# A nanobody against the PqqD family protein of Rhodospirillum rubrum

An aspartate on one helix of the target, a PqqD family protein from Rhodospirillum rubrum, brings a negative charge to an otherwise largely hydrophobic patch. The starting nanobody both hydrogen-bonds to it and packs aromatic rings against it. All structures and binding effects described here are model predictions, and experiments might show otherwise.

Target sequence: MERRPDHSKDFAFMITLASRIAIRPGLMAREIDDEMVMMDIESGQYFTLDGVGTEVWRLLGQPIQVSTLGDRLMELYEGDRTAIDADLLRFLESLLEKRLIEIRP

Starting nanobody: QVQLVESGGGLVQPRGSLRLSCAASGFTFSSYWMSWYRQAPGKEREMVSTIFSSGSSTNYSDSVKGRFTISRDNAKNTVYLHMNSLKPEDTAVYYCNAGMFPPRPWGQGTQVTVSS

Predicted starting complex, target first:
């Protein structure tokens, strides 16, 4: 028990525009009145998303490359692609930190 | 502790103008998208407008496009909603929200009443 498995790739790596991401198995989710309500089955912890976050979650219905997710957001939100990508990446990192999504090969 | 405080609401005549403010504290305001929502009596809360962290990317619901302008001042940790050409159907409590995860509880909002 002294040697940890090497999780540095999973733990230390940032999500990039080239990353493929998916909703982690083991979550229950239901959309109620334009809010997304999610529960981690193992921990019983609840999470909610509103507005833009709910739109992002809908687009994660299947595994997707982050750059493609950005393309989809550009259809919904006018403006500078670089700004949308930056905010998207930050939001996705928050979801990853809470183990709601995972990076796929 | 994250706080979002809406202000600037009031009673206004049709075709009038109003500027709402949302003062933010307790988080790095400049890193998050900000949104305005509204809720009229008996209706679901609906998105009005969103502004991304840089201030250069925005979205508006169809009902307010061309009449409302969202802006932000990252130095003052404040987001604004400039409302022009107000109509009775714009009557609602207006709320701001940050694109944080986990999301924050809604504030008290600010009442906008457009009288005929």
């Amino acid at each position: 028990m002294e040697r940890r498995p090497d999780h540095s790739k999973d733990f230390a790596f940032m999500i990039t525009l080239a990353s493929r991401i998916a909703i982690r198995p083991g979550l229950m989710a239901r959309e109620i009145d334009d809010e997304m309500v999610m529960m981690d089955i193992e921990s019983g912890q609840y999470f909610t998303l509103d507005g833009v976050g709910t739109e992002v979650w809908r687009l994660l219905g299947q595994p997707i490359q982050v750059s493609t997710l950005g393309d989809r957001l550009m259809e919904l939100y006018e403006g500078d692609r670089t700004a949308i990508d930056a905010d998207l990446l930050r939001f996705l990192e928050s979801l990853l930190e809470k183990r709601l999504i995972e990076i796929r090969p | 502790q994250v706080q979002l405080v809406e202000s600037g609401g009031g009673l206004v005549q049709p075709r009038g103008s109003l500027r709402l403010s949302c003062a933010a504290s307790g988080f790095t305001f400049s890193s998050y998208w900000m949104s305005w929502y509204r809720q009229a009596p008996g209706k679901e809360r609906e998105m009005v407008s969103t502004i991304f962290s840089s201030g250069s990317s925005t979205n508006y619901s169809d009902s307010v496009k061309g009449r409302f302008t969202i802006s932000r001042d990252n130095a003052k940790n404040t987001v604004y909603l400039h409302m022009n050409s107000l109509k009775p159907e714009d009557t609602a409590v207006y709320y701001c929200n940050a694109g944080m995860f986990p999301p924050r509880p809604w504030g008290q909002g600010t009442q906008v009443t457009v009288s005929s």

Residues are numbered sequentially along each chain, without an antibody numbering scheme. The aspartate is target Asp87, contacted by binder Trp33 in CDR1 and by Phe52 and Ser53 in CDR2. CDR2 continues along the target loop around Glu78 and Asp80, while binder Phe101 in CDR3 rests between a target strand and helix. Each mutant is made from, and compared with, the best design so far, called the working design.

## CDR3 and the CDR2 loop

The first mutant has phenylalanine in place of binder Met100, and predicted binding is essentially unchanged. Neither side chain keeps steady contact with the target, so this CDR3 position appears to offer a ring little to grip. Methionine stays.

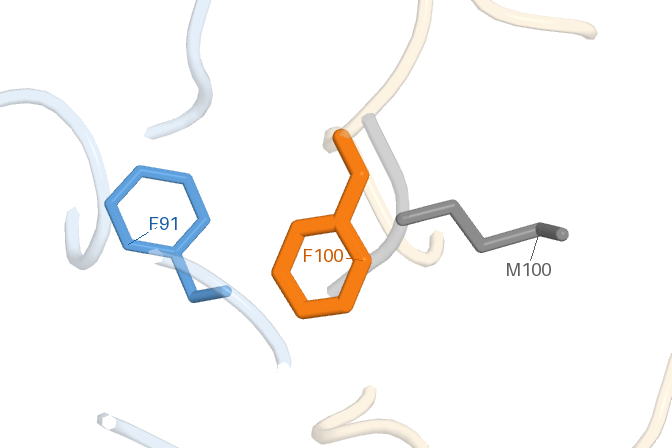
Phenylalanine in place of Met100 near target Phe91, with the old side chain gray, the new one orange and target residues blue. Each close-up shows one of several predicted models, with close polar atoms joined by dashes; some don't hold up in repeat predictions, and the text doesn't count them.

Glutamate in place of binder Ser57, together with tyrosine in place of Pro103, is predicted to weaken binding greatly. Originally, Ser57 hydrogen-bonds to the backbone of target Asp80 and packs against Ile84, while Pro103 rests on target Thr48. The mutant cannot be placed reliably on the target, and either enlargement could be responsible. Both are discarded.

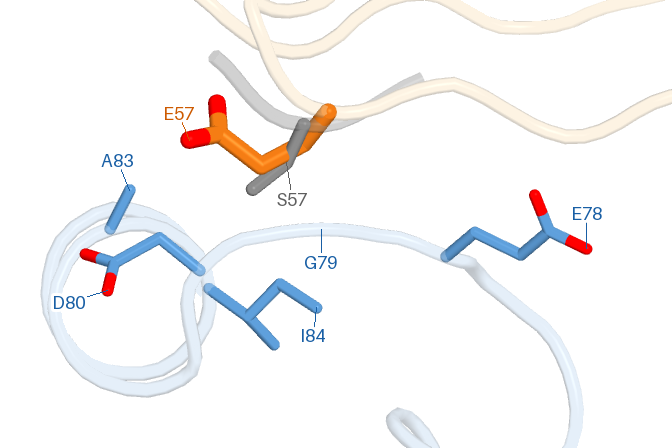
Glutamate in place of Ser57, with target Glu78, Gly79, Asp80, Ala83 and Ile84.

With isoleucine in place of binder Ser54, predicted binding is sharply reduced. The serine only grazes target Ala83, yet the mutant has no dependable binding arrangement. So slight a contact does not explain the loss, though a branched side chain may disturb the CDR2 turn.

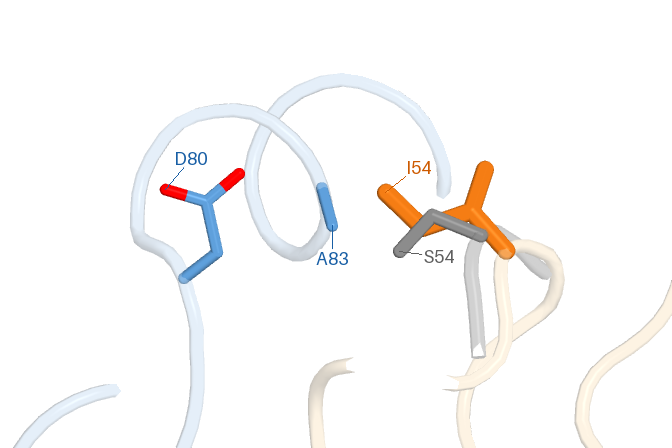
Isoleucine in place of Ser54, with target Asp80 and Ala83.

Tryptophan in place of binder Phe101 is predicted to weaken binding. The phenyl ring packs against target Phe47, Leu49, Ser94, Leu95, Lys98 and Leu100. The larger indole keeps most of these neighbours but exchanges Ser94 for Thr48, suggesting that it sits less comfortably in this mostly hydrophobic pocket. Phenylalanine is retained.

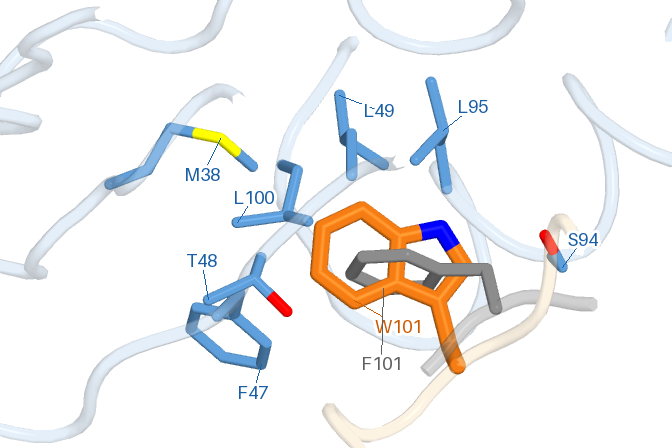
Tryptophan in place of Phe101, with target residues including Phe47, Thr48, Leu49, Ser94 and Leu95.

## The helical face around target Asp87

When the edit is aspartate in place of binder Ser53, predicted binding is greatly reduced. Serine hydrogen-bonds to target Asp87 through both its backbone and its hydroxyl, whereas the mutant finds no convincing position. The likely cause is loss of the hydroxyl donor, perhaps aggravated by bringing two carboxylates together.

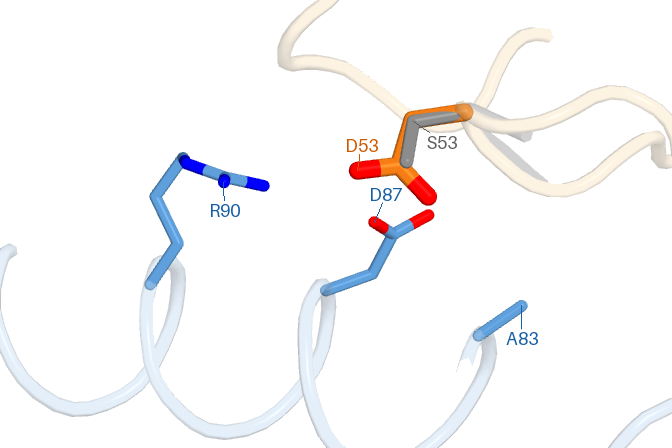
Aspartate in place of Ser53, laid onto the earlier design's pose, with target Ala83, Asp87 and Arg90.

Serine in place of binder Trp33 is predicted to weaken binding severely. The indole covers target Val52, Asp87 and Phe91, and without it the model cannot settle on a complex. A small polar side chain presumably leaves too much of this surface uncovered.

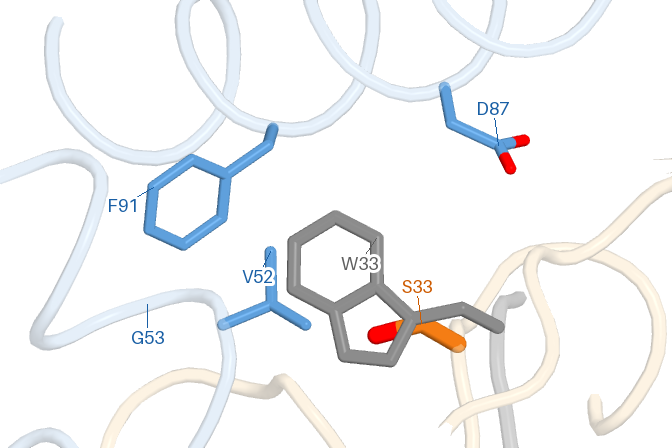
Serine in place of Trp33, with target Val52, Gly53, Asp87 and Phe91.

For the mutant with arginine in place of binder Ser57, predicted binding is much reduced. No trustworthy arrangement replaces the one in which serine meets target Asp80 and Ile84. A positive charge might seem suited to this acidic loop, but arginine is probably too long for the space.

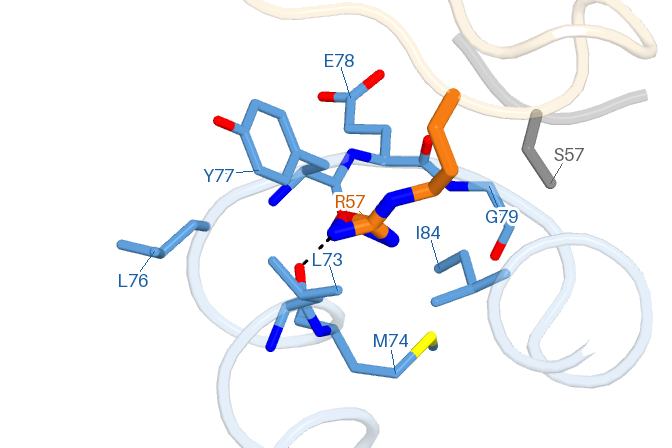
Arginine in place of Ser57, with target residues including Tyr77, Glu78, Gly79 and Ile84.

Arginine in place of binder Ser53 is predicted to weaken binding by a large margin. It could in principle form a salt bridge with target Asp87, but the mutant's placement is uncertain. Since both charges fare badly here, the short reach of serine's hydrogen bond seems to matter more than charge.

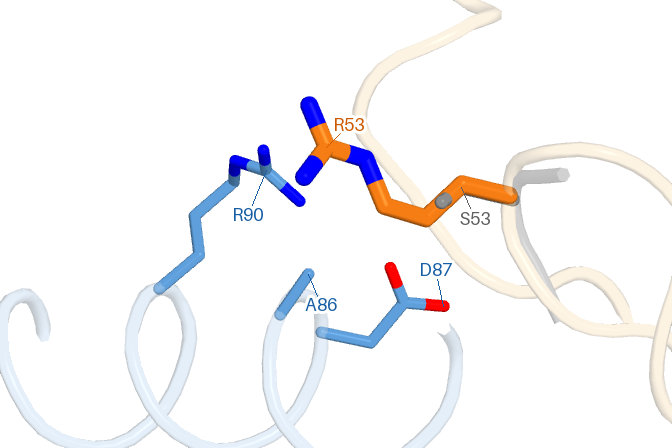
Arginine in place of Ser53, laid onto the earlier design's pose, with target Ala86, Asp87 and Arg90.

## CDR2 along the target's helix and loop

With glutamine in place of binder Ser57, predicted binding is heavily reduced. Glutamine is neutral and can donate a hydrogen bond, as serine does to the backbone of target Asp80, yet no reliable complex emerges. Length, which it shares with arginine, is the more plausible problem.

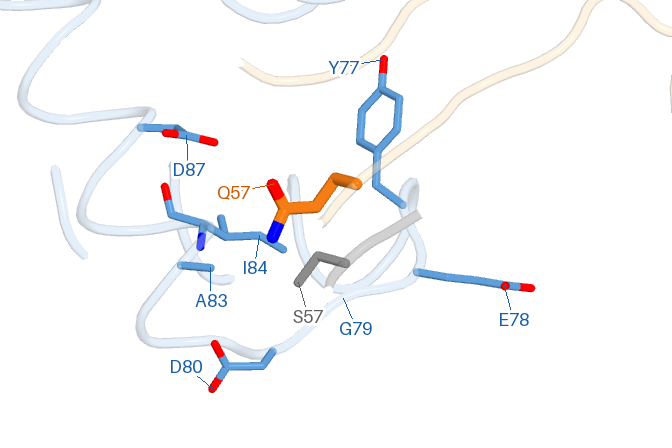
Glutamine in place of Ser57, with target residues including Glu78, Gly79, Asp80 and Ile84.

Pairing glutamate in place of binder Ser57 with glutamine in place of Phe101 is predicted to weaken binding greatly. One edit puts a long acid beside target Asp80, and the other removes the ring that lies against target Leu49 and Leu95. The resulting complex is too uncertain to interpret, and the two effects cannot be separated.

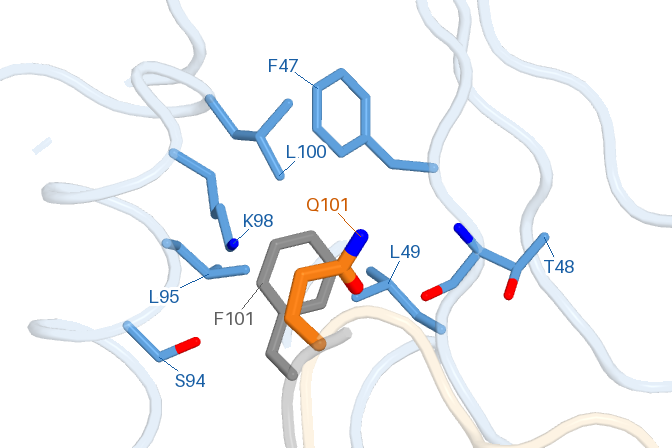
Glutamine in place of Phe101, with target residues including Phe47, Leu49, Leu95 and Lys98.

Leucine in place of binder Ser54 leaves predicted binding far reduced. As with isoleucine, the light touch on target Ala83 gives way to an ill-defined complex. Leucine branches farther from the backbone, so bulk or hydrophobicity is a likelier explanation than the branch point.

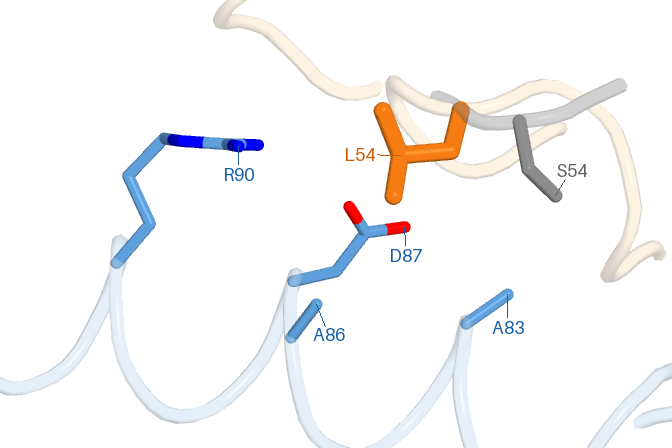
Leucine in place of Ser54, with target Ala83, Ala86, Asp87 and Arg90.

Alanine in place of binder Ser53 is predicted to weaken binding sharply. This edit removes the hydroxyl without adding bulk or charge, and still the nanobody has no secure position. It is the clearest indication that the side-chain hydrogen bond to target Asp87 matters. The working design remains the starting nanobody.

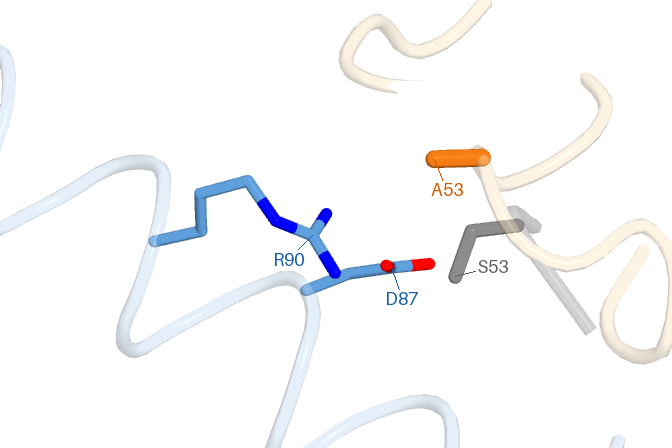
Alanine in place of Ser53, with target Asp87 and Arg90.

With alanine in place of binder Ser57, predicted binding is improved. The hydroxyl's bond to target Asp80 disappears, but the methyl group packs against target Gly79 and Ile84, and binder Ser56 gains a backbone-to-backbone hydrogen bond with Asp80. A small nonpolar residue apparently lets the loops fit together more closely, consistent with the trouble caused by long side chains. Ala57 joins the working design.

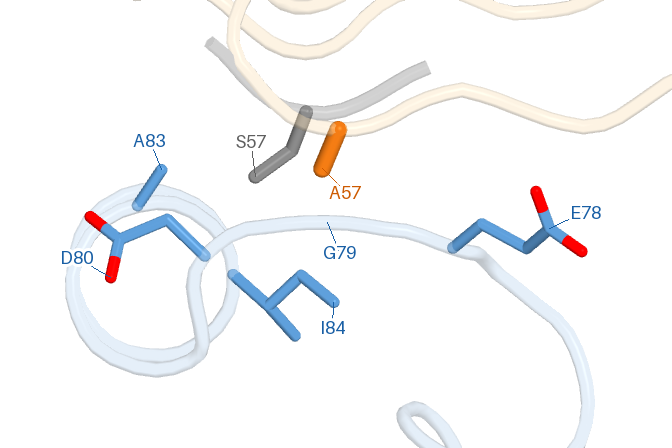
Alanine in place of Ser57, with target Glu78, Gly79, Asp80, Ala83 and Ile84.

Arginine in place of binder Thr58 is predicted to strengthen binding. Both residues make the same backbone-to-backbone hydrogen bond with target Glu78, so the contacts do not explain the gain. A general attraction to the acidic loop is possible, although no salt bridge appears. Arg58 is carried forward.

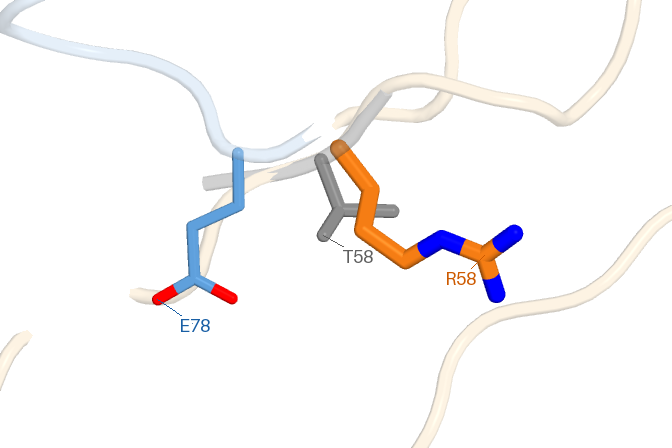
Arginine in place of Thr58, with target Glu78.

## The aromatic core and adjoining CDR2 residues

With tryptophan in place of binder Tyr32 and lysine in place of Ser56, predicted binding is improved. Tyr32 lies against target Arg90, whereas Trp32 packs on target Phe91, giving it an aromatic partner. Lys56 preserves the backbone bond with target Asp80 and brings positive charge near the acidic loop.

Other contacts shift too. Binder Tyr37 trades a hydrogen bond to target Asp50 for packing, binder Thr50 moves from target Val52 to Tyr77, and binder Phe52 gains contact with target Val52. Neither edit can be credited alone, and both enter the working design.

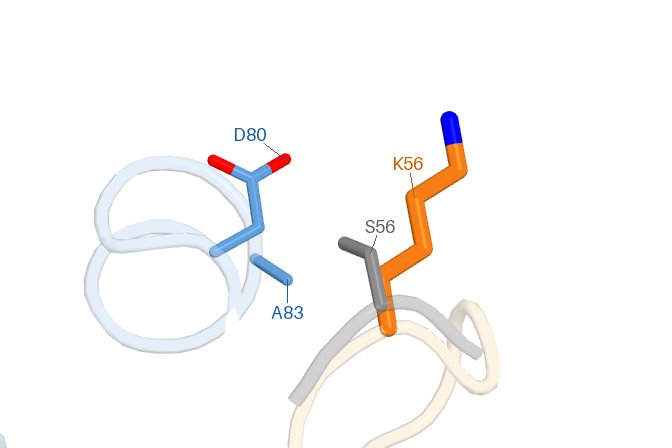
Lysine in place of Ser56, with target Asp80 and Ala83.

Tyrosine in place of binder Phe52 is predicted to weaken binding. Either ring packs against target Val52, Tyr77, Ile84 and Asp87, so the contacts leave the difference unexplained. The added hydroxyl may be costly to bury without a hydrogen-bonding partner. Phenylalanine stays.

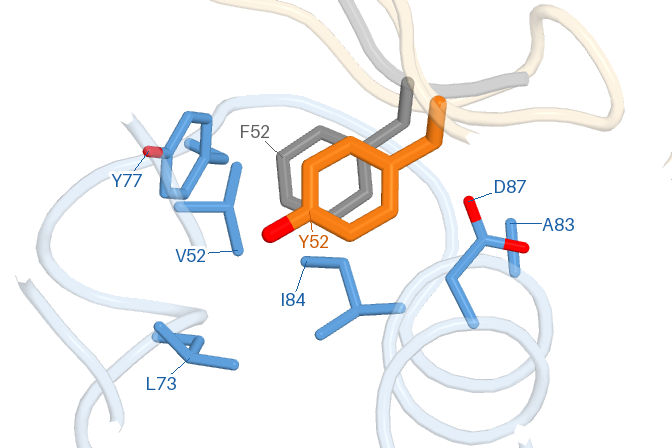
Tyrosine in place of Phe52, with target residues including Val52, Tyr77, Ile84 and Asp87.

For leucine in place of binder Trp33 combined with asparagine in place of Lys56, predicted binding is greatly reduced. Tryptophan spans target Val52, Gly53, Asp87 and Phe91, but leucine reaches only Val52. Binder Tyr37 also loses its hold on target Asp50 and Gly51, and binder Phe52 parts from target Val52. Asn56 keeps the backbone bond to target Asp80 and adds packing there. Loss of the indole is the likelier cause, given the result with serine at position 33, but this mutant does not isolate it. Neither edit is kept.

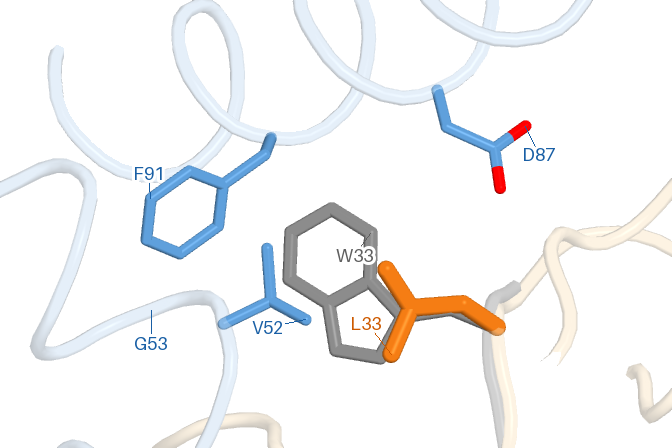
Leucine in place of Trp33, with target Val52, Gly53, Asp87 and Phe91.

Threonine in place of binder Arg58 restores the original residue, and predicted binding is about unchanged. The backbone bond with target Glu78 persists, although packing is lost between binder Tyr37 and target Asp50, binder Phe52 and target Val52, and binder Ala57 and target Gly79. Arginine's earlier advantage therefore seems uncertain or dependent on its neighbours. The working design keeps Arg58.

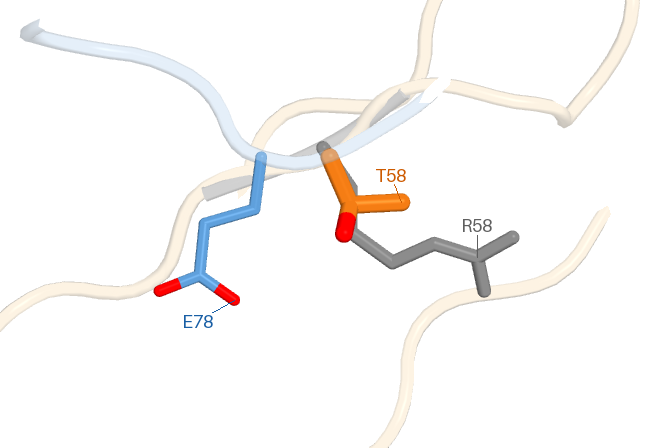
Threonine in place of Arg58, with target Glu78.

Aspartate in place of binder Ser53, accompanied by lysine in place of Arg58, is predicted to weaken binding severely. The serine's bonds to target Asp87 and the arginine's backbone bond to target Glu78 give way to a complex that cannot be modelled with confidence. Asp53 alone has a similar effect in the starting nanobody, so it is the probable cause, and little can be said about Lys58. Both are discarded.

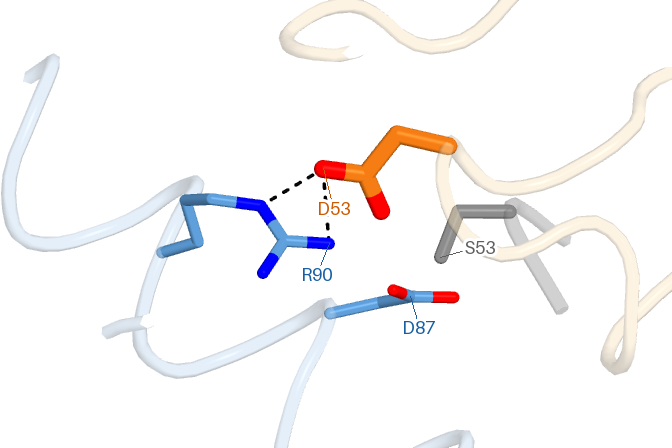
Aspartate in place of Ser53, with target Asp87 and Arg90.

## The resulting complex

The best design overall carries tryptophan in place of Tyr32, lysine in place of Ser56, alanine in place of Ser57 and arginine in place of Thr58. Its interface is modelled with confidence, and predicted binding is greatly improved over the start.

Final nanobody: QVQLVESGGGLVQPRGSLRLSCAASGFTFSSWWMSWYRQAPGKEREMVSTIFSSGKARNYSDSVKGRFTISRDNAKNTVYLHMNSLKPEDTAVYYCNAGMFPPRPWGQGTQVTVSS

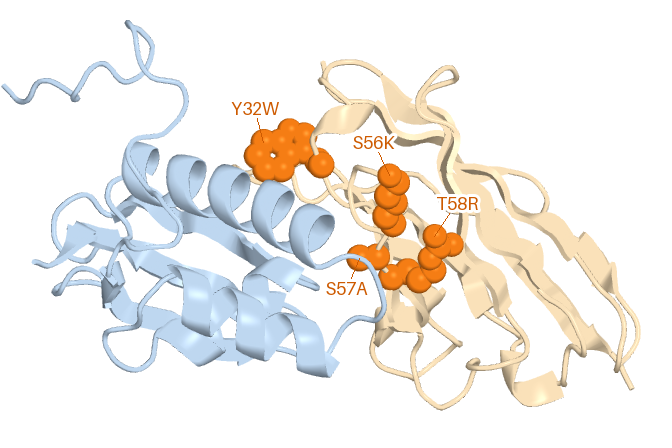
The whole final complex, with the target pale blue, the binder pale orange and the side chains that differ from the start as orange spheres.

## What the target wants from a binder

The predictions favor aromatic side chains on the hydrophobic patches. Binder Trp33 supplies a broad ring over target Val52 and Phe91, Phe52 lies against target Tyr77 and Ile84, and Phe101 occupies the pocket by target Leu49 and Leu95. At binder positions 52 and 101, phenylalanine is preferred to the larger ring tried at each.

Target Asp87 calls for a short hydrogen-bond donor, provided by binder Ser53, with serine also favored at position 54. Along the target loop from Glu78 to Asp80, the preferred arrangement is backbone pairing through binder positions 56 and 58, with a small alanine between them. Trp32 and Lys56 are supported only as a pair, and the case for Arg58 is mixed.

The predictions argue against shrinking binder Trp33, replacing the hydroxyl of Ser53, adding hydrophobic bulk at position 54 or putting a long side chain at position 57. Even beside the target's acidic residues, a positive charge appears to be no substitute for a side chain that fits.